Mutating a minibinder against a THUMP domain-containing protein

The target was a THUMP domain-containing protein from Thermoproteota.

Target sequence, which may be one domain of the protein: MEEIKGGIEDLNIYKGVFRGYALYVTSERVIGAKMKRRGSELFKFLMGWRGSIKKSSTPLEWREEIVKIPTLTGEEASRVLEDLKGRIDFEVDKREIQKVELKKPGTLRPGHVKIRTTAGKEYTIGIVARATEDYEYLKKLFKSFCPDKLEVKE

Starting minibinder sequence: ESDAFEIIFEVLLAAYRERRRRNPNLVLDRDEFRRLFDQVRRYYREDDFDLDLDDDDFERIYELLRDQ

Modelled complex:
Amino acid sequence: MEEIKGGIEDLNIYKGVFRGYALYVTSERVIGAKMKRRGSELFKFLMGWRGSIKKSSTPLEWREEIVKIPTLTGEEASRVLEDLKGRIDFEVDKREIQKVELKKPGTLRPGHVKIRTTAGKEYTIGIVARATEDYEYLKKLFKSFCPDKLEVKE
Amino acid sequence: ESDAFEIIFEVLLAAYRERRRRNPNLVLDRDEFRRLFDQVRRYYREDDFDLDLDDDDFERIYELLRDQ
Repeated sequence: MEEIKGGIEDLNIYKGVFRGYALYVTSERVIGAKMKRRGSELFKFLMGWRGSIKKSSTPLEWREEIVKIPTLTGEEASRVLEDLKGRIDFEVDKREIQKVELKKPGTLRPGHVKIRTTAGKEYTIGIVARATEDYEYLKKLFKSFCPDKLEVKE
Repeated sequence: ESDAFEIIFEVLLAAYRERRRRNPNLVLDRDEFRRLFDQVRRYYREDDFDLDLDDDDFERIYELLRDQ
């Protein structure tokens, strides 16, 4: 039975021009999925509070938290996989991964996860600048999933 | 439809907060902010993400940050 080795969903991970994304690794594959959250709703929230954002040093209280999924087996793994079914964007069989390149975001520069398959296809998932917690978790995730294929770039 | 505005706003807000933490009397200089806006756009473009934002978007972000 397919097990979840871990996953992350967050507004500071993106694919293409759309903010908010999900990445899961399982016993069999890596799954890229649309985030369950509304990617632009944080921005709408901030814009609607234009006057109230004034003087705020950090509005962490109104940001969605990073969703981190632990190792899951059995029924819990099945429930997460079923929930993902309707929102899967891409999936790559573990045996078909040639390389995973992980680039750390800087203070003004984005980072990324690039997954290259043995067939030559490449999937790029962005990490928003300053999103070091997302980066650190993604690093942990891919080290546990495919340490021999992971290349970390600063 | 694109989330470029959301992304750059969050990056610039975080950068502004950090500078202000170091200098609480910081006045947000428009020309300096323009250079930062353009720099962030360049960095994302170098990583294959075009923050396709115009002068109106810049003005909106500048006003939002200045109004604190």

All structures and binding effects described here were computed, and only experiments could confirm them.

The first mutant, Y43N in the binder's second helix, was predicted to be helpful. Tyrosine had rested against target L108 and R109. Asparagine kept both contacts and added hydrogen bonds to the L108 backbone and to R109, suggesting that a compact amide suited the polar groups of this target loop better than a large ring. This mutant became the parent sequence, the design on which further mutations were made.

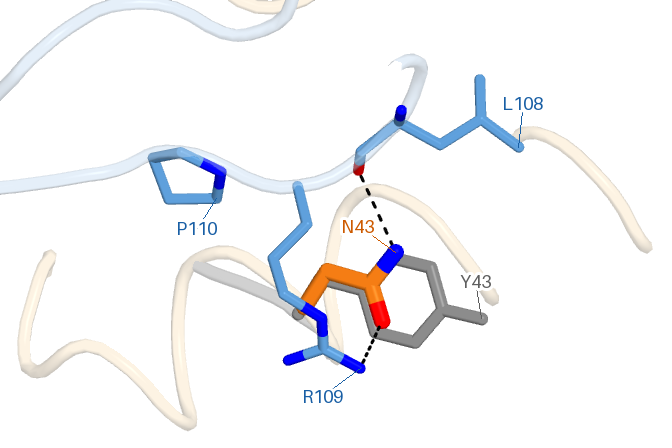
Y43N beside target L108, R109 and P110, with the old side chain in gray, the new one in orange and target residues in blue. The close-ups each come from a single predicted structure, whose polar contacts are dashed; the discussion ignores those that don't recur across predictions.

The combination V11T/E18D/D47E/F49Y was predicted to be helpful. In the binder's first helix, T11 still touched target L108 but no longer A129, and D18 preserved the salt bridge to target R130. In the second helix, E47 retained a salt bridge to target K103 and a hydrogen bond to target H112, while in the following loop Y49 reached target G16 as well as Y14. The binder shifted, and its S2 and D3 lost contact with target V17. No single mutation could be credited, and all four entered the parent sequence.

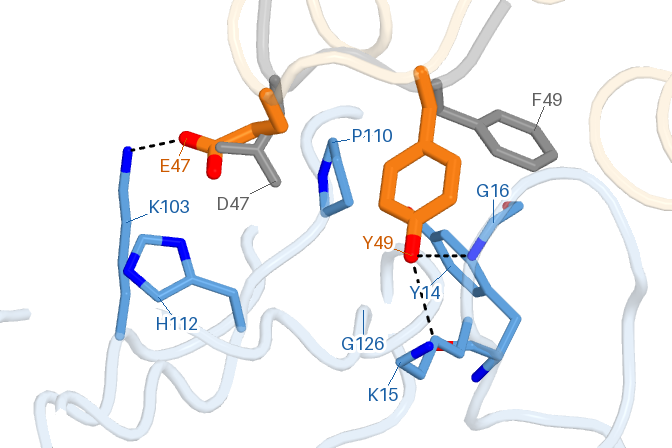
F49Y and D47E, shown with target Y14, G16, K103, P110 and H112.

N43G was predicted to be harmful. Glycine only grazed target R109 and P110, giving up the hydrogen bonds that asparagine had made to target L108 and R109. A new contact between binder Q39 and target L108 did not make up the difference. Glycine also tends to destabilize helices, which may have added to the cost. The parent sequence kept N43.

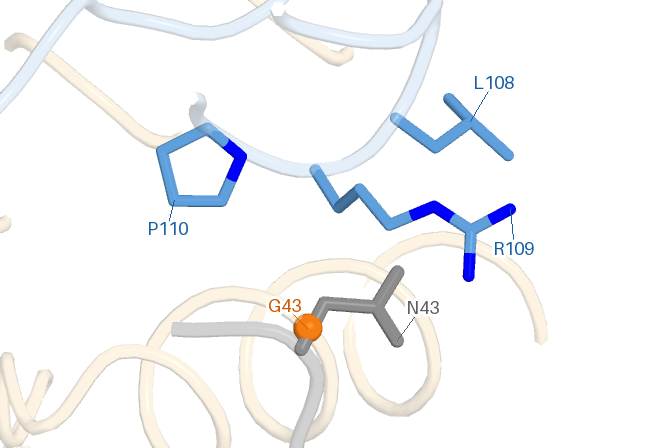
N43G next to target L108, R109 and P110.

Together, V40M/E47Q were predicted to be harmful, and neither was kept. Methionine met target L108 as valine had. Glutamine still hydrogen-bonded to target H112 and added a bond to the backbone of target G111, but the salt bridge to target K103 was gone. The binder also moved, trading contacts with target R19 for others with F18. Losing the charge at position 47 was a plausible cause, although its effect could not be separated from that of the methionine.

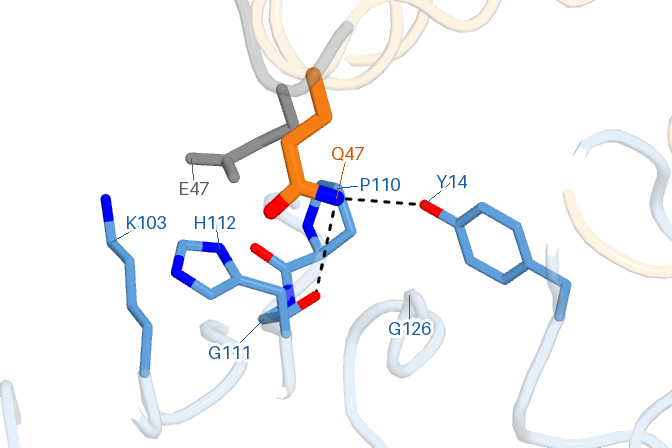
E47Q among target K103, P110, G111 and H112.

A14V, in the binder's first helix, was predicted to be harmful and was dropped. Alanine and valine both lay against target R130, so the contacts did not explain the result. The larger side chain may have had too little room beside the arginine.

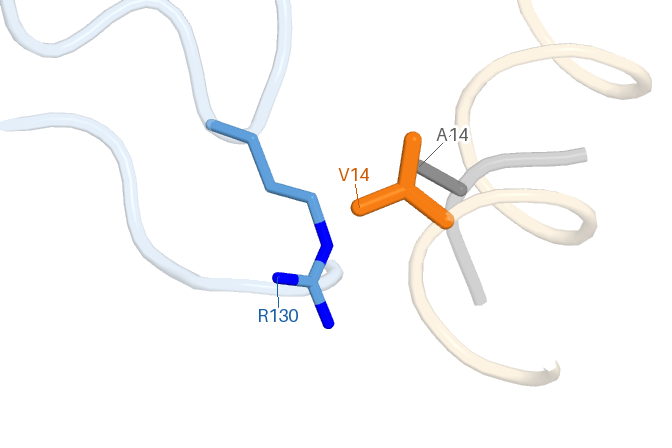
A14V beside target R130.

For V40W, the predicted effect was strongly harmful. Valine had sat against target L108, a natural pairing of aliphatic side chains, whereas the mutant could not be placed on the target with any confidence. With no reliable contacts to inspect, crowding by the bulky indole ring was only an inference. V40 stayed in the parent sequence.

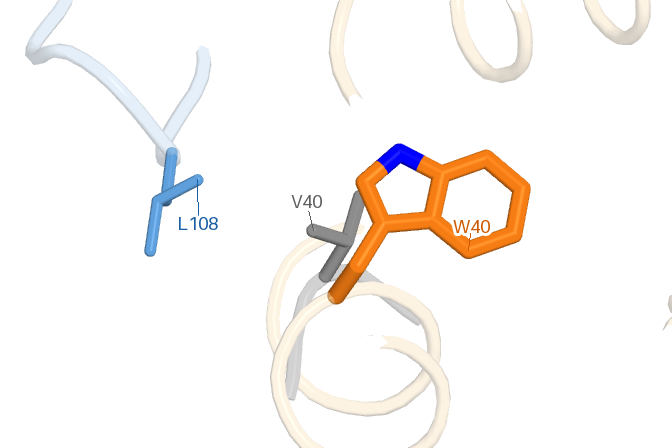
V40W near target L108, with the mutant laid onto the pose of the parent sequence.

The double mutant D3W/A15I was predicted to be harmless, though no improvement. In the binder's N-terminal loop, tryptophan stayed against target R19, reached Y14, and hydrogen-bonded to the target backbone at V17 instead of R19. In the first helix, I15 made fuller contact with target L108 than alanine had, but binder T11 lost its own contact there. These exchanges may have cancelled out, and neither mutation was carried forward.

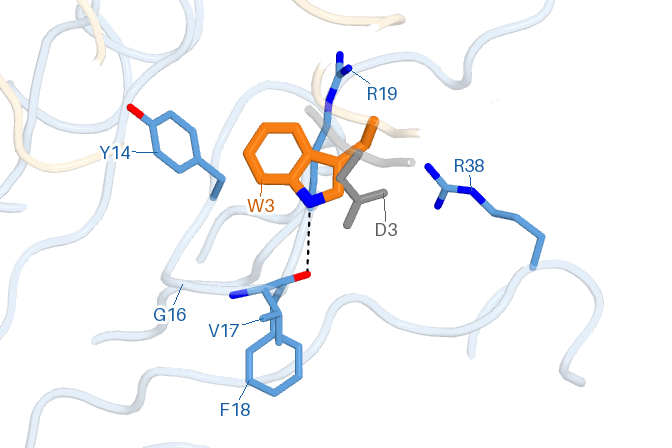
D3W with target Y14, V17, F18 and R19.

D3L was predicted to be neutral. Leucine gave up aspartate's hold on target R19, settling against target L11 and F18 and forming a backbone hydrogen bond with F18. As the binder repositioned, its I7 and Y49 also met F18, while its E6 lost a salt bridge to target R19. New nonpolar contacts seemed to offset the lost polar ones, and the parent sequence was unchanged.

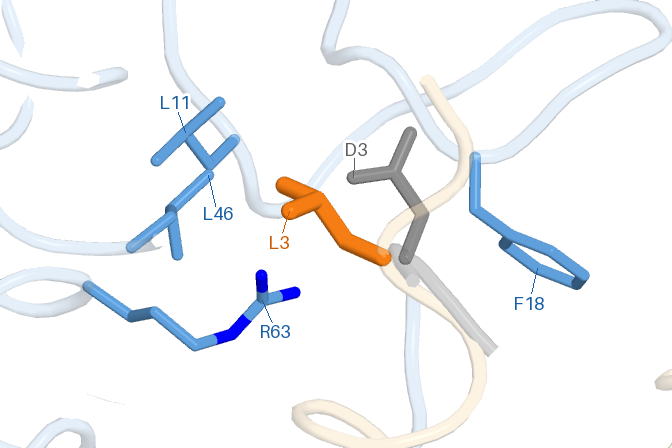
D3L near target L11 and F18, with the old binder laid onto the new pose.

E10I, in the first helix, was predicted to be harmful. Glutamate had formed salt bridges with target R19 and R63, whereas isoleucine merely leaned on R19. A hydrocarbon side chain cannot balance the positive charge of these arginines, which probably accounted for the loss. The mutation was discarded.

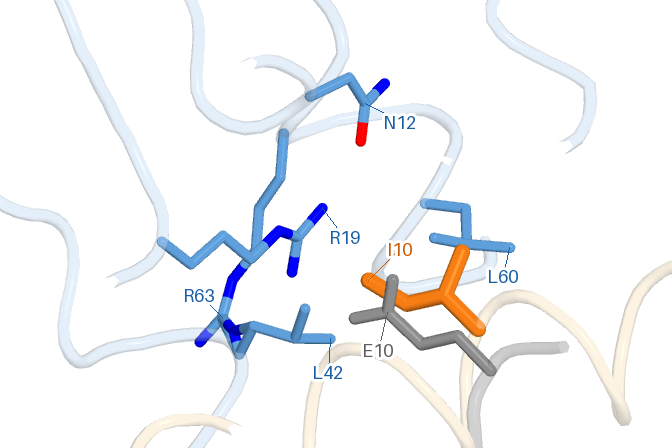
E10I facing target R19 and R63, with N12, L42 and L60 nearby.

Shortening a nearby acid with E6D was predicted to be harmless. Glutamate had paired with target R19 and touched target L42, while aspartate only skimmed target R19 and L46. The lack of a penalty suggested that this salt bridge contributed little, perhaps because binder E10 already engaged the same arginine. With nothing gained, the parent sequence retained E6.

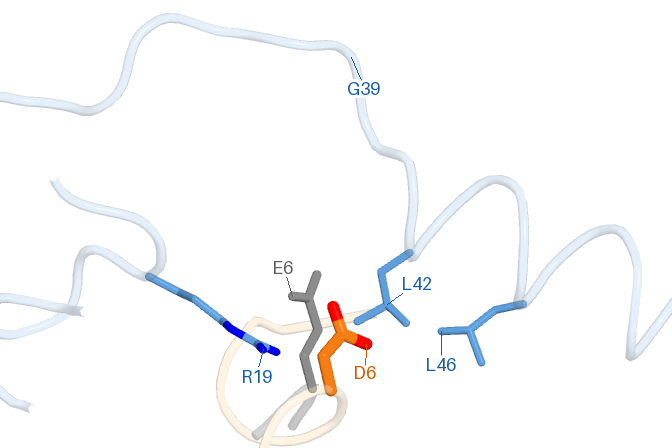
E6D alongside target R19, L42 and L46.

The E10G mutation was predicted to be harmful and was set aside. Glycine made no lasting contact with the target, so the salt bridges to R19 and R63 disappeared, and binder E6 also lost touch with target L42. Both a bulky and a minimal replacement had now fared worse than E10, pointing to the missing carboxylate as the shared cause.

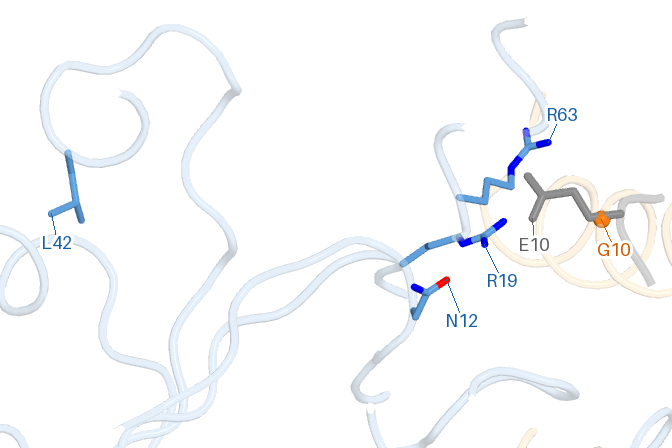
E10G with target N12, R19, L42 and R63.

F9Y/Q68L had a neutral predicted effect and was not adopted. In the first helix, phenylalanine had touched target F45, but tyrosine found no steady partner. The binder's C-terminal residue 68 made no consistent contact as either glutamine or leucine. The aromatic contact at position 9 therefore appeared dispensable in this pose.

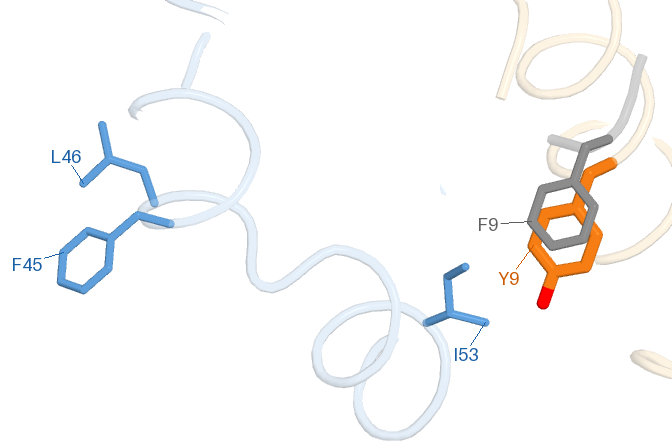
F9Y near target F45, L46 and I53.

Taken as a set, D3S/R17K/N43D/Y49H was predicted to be harmless but brought no gain. Binder S3 bonded to the target backbone at V17 instead of R19, and binder K17 brushed target L60 where arginine had brushed W49. Binder D43 kept only a contact with target R109, without asparagine's hydrogen bonds, and H49 let go of target Y14 and G16. In the shifted pose, binder I7 picked up target Y14 and V17. Gains and losses may have masked one another, and the parent sequence stayed as it was.

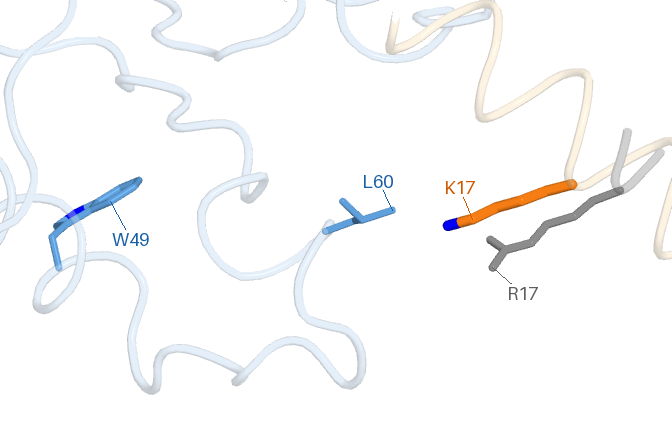
R17K with target W49 and L60.

A14D was predicted to be harmful and was not retained. An acid beside target R130 might seem a good match, but aspartate only rested against the arginine, as alanine had, without forming a salt bridge. The contacts gave no clear cause, though together with A14V the result suggested that this position disfavored side chains larger than alanine's.

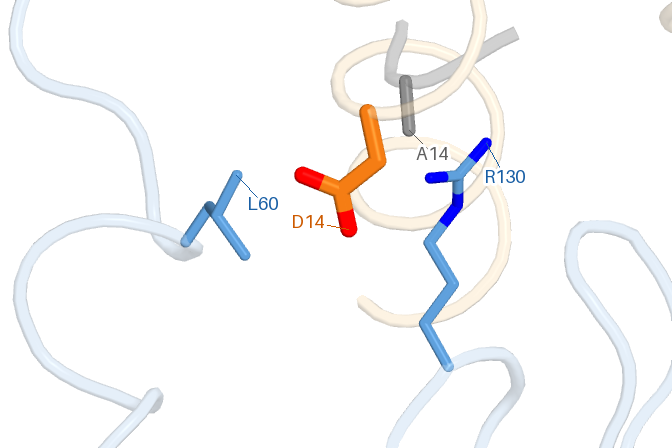
A14D beside target L60 and R130.

The pair A14G/Q39E was predicted to be helpful. With its side chain gone, binder position 14 formed a backbone hydrogen bond to target R130. In the second helix, E39 lightly touched target L108, where glutamine had made no steady contact. Elsewhere, binder I7 gained target V128 and binder E6 lost target L42. A closer approach to R130 would fit the earlier results at position 14, but glycine was never tested alone, so the credit remained with the pair. Both joined the parent sequence.

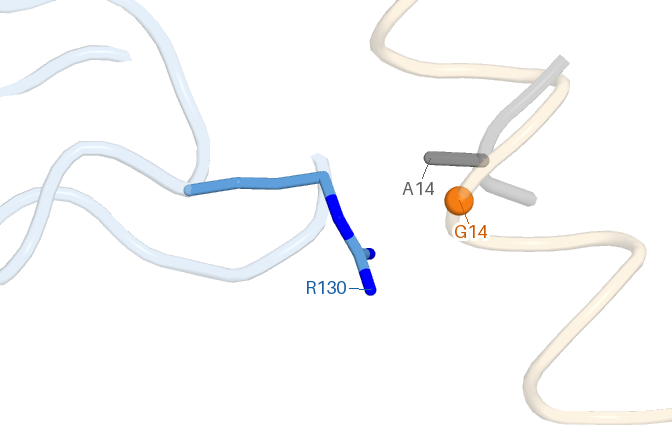
A14G next to target R130.

Reversing the charge of the binder's first residue with E1R was predicted to be neutral. Neither glutamate nor arginine held a steady contact with the target, so the charge probably had little to act on. The parent sequence kept E1.

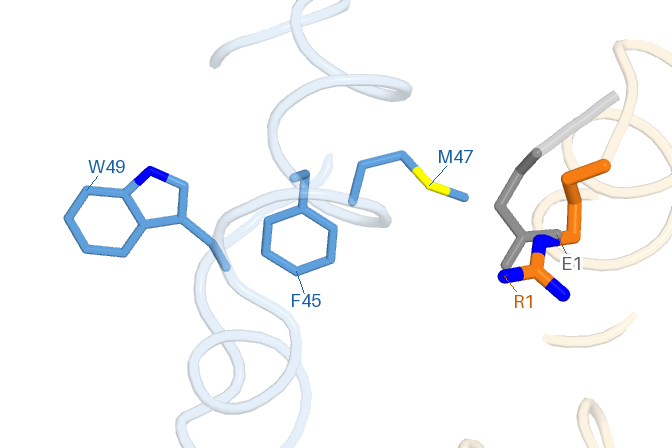
E1R, shown with target F45, M47 and W49.

On its own, Y49H was predicted to be helpful and was carried forward. Tyrosine had lain against target Y14, G16 and V17 and hydrogen-bonded to the V17 backbone, yet histidine made no steady contact, so local interactions did not explain the gain. The binder shifted: S2 met target V17, and D3 formed a backbone hydrogen bond with V17 and touched target F18. Binder I7, G14 and Y44 gave up some interactions with target V128, R130 and A129, respectively. Removing the tyrosine may have let the binder's N-terminal loop settle against the target. The same mutation had earlier been part of a neutral set on a different parent sequence, a reminder that a combined result says little about each member.

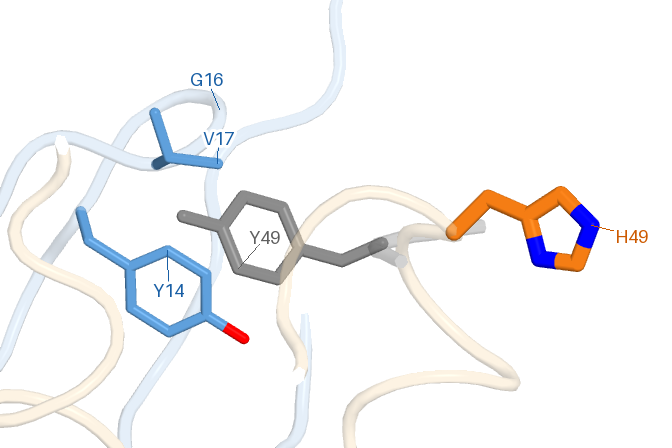
Y49H near target Y14, G16 and V17.

The best design overall carried V11T/A14G/E18D/Q39E/Y43N/D47E/F49H. It was predicted to be a far better binder than the starting design, and its interface was modelled with confidence.

Final sequence: ESDAFEIIFETLLGAYRDRRRRNPNLVLDRDEFRRLFDEVRRNYREEDHDLDLDDDDFERIYELLRDQ

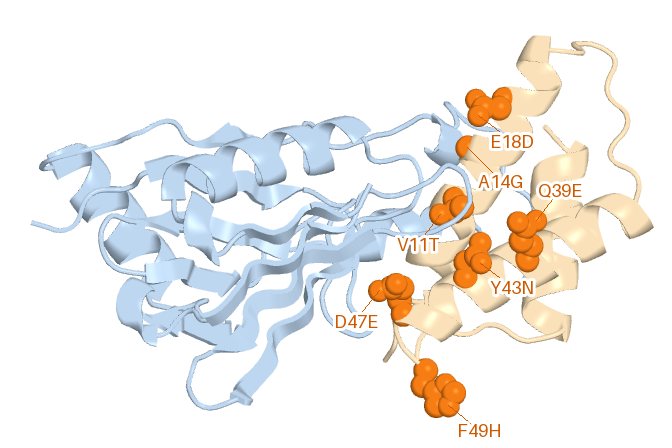
The whole final complex, with the target in pale blue, the binder in pale orange and side chains that differ from the start as orange spheres.

Against this target, the predictions favored a binder that met basic residues with acids. Binder E10 bridged target R19 and R63, and both uncharged replacements were predicted to be harmful. Binder E47 engaged target K103 and H112, and a mutant that included its neutral amide fared worse. Binder D18 and E46 paired with target R130 and R109, although the need for those charges was not tested.

Around target L108, the favored design placed modest side chains at binder T11, L36 and V40, with the small amide of N43 hydrogen-bonding to the target loop. Binder Y44, never varied, lay against target Y14 and P110 and bonded to the A129 backbone. Near target R130, the predictions preferred alanine at position 14, or glycine together with E39. At position 49 they preferred histidine to tyrosine, in a pose that brought binder S2 and D3 against the target loop from V17 to R19.

Binder positions 1, 3, 6, 9, 15, 17 and 68 tolerated the mutations tried, several only in combination, without predicted benefit. The changes to avoid, by these predictions, were removing the acid at position 10, enlarging position 14 beyond alanine, putting glycine at position 43, combining V40M with E47Q and, above all, placing tryptophan at position 40.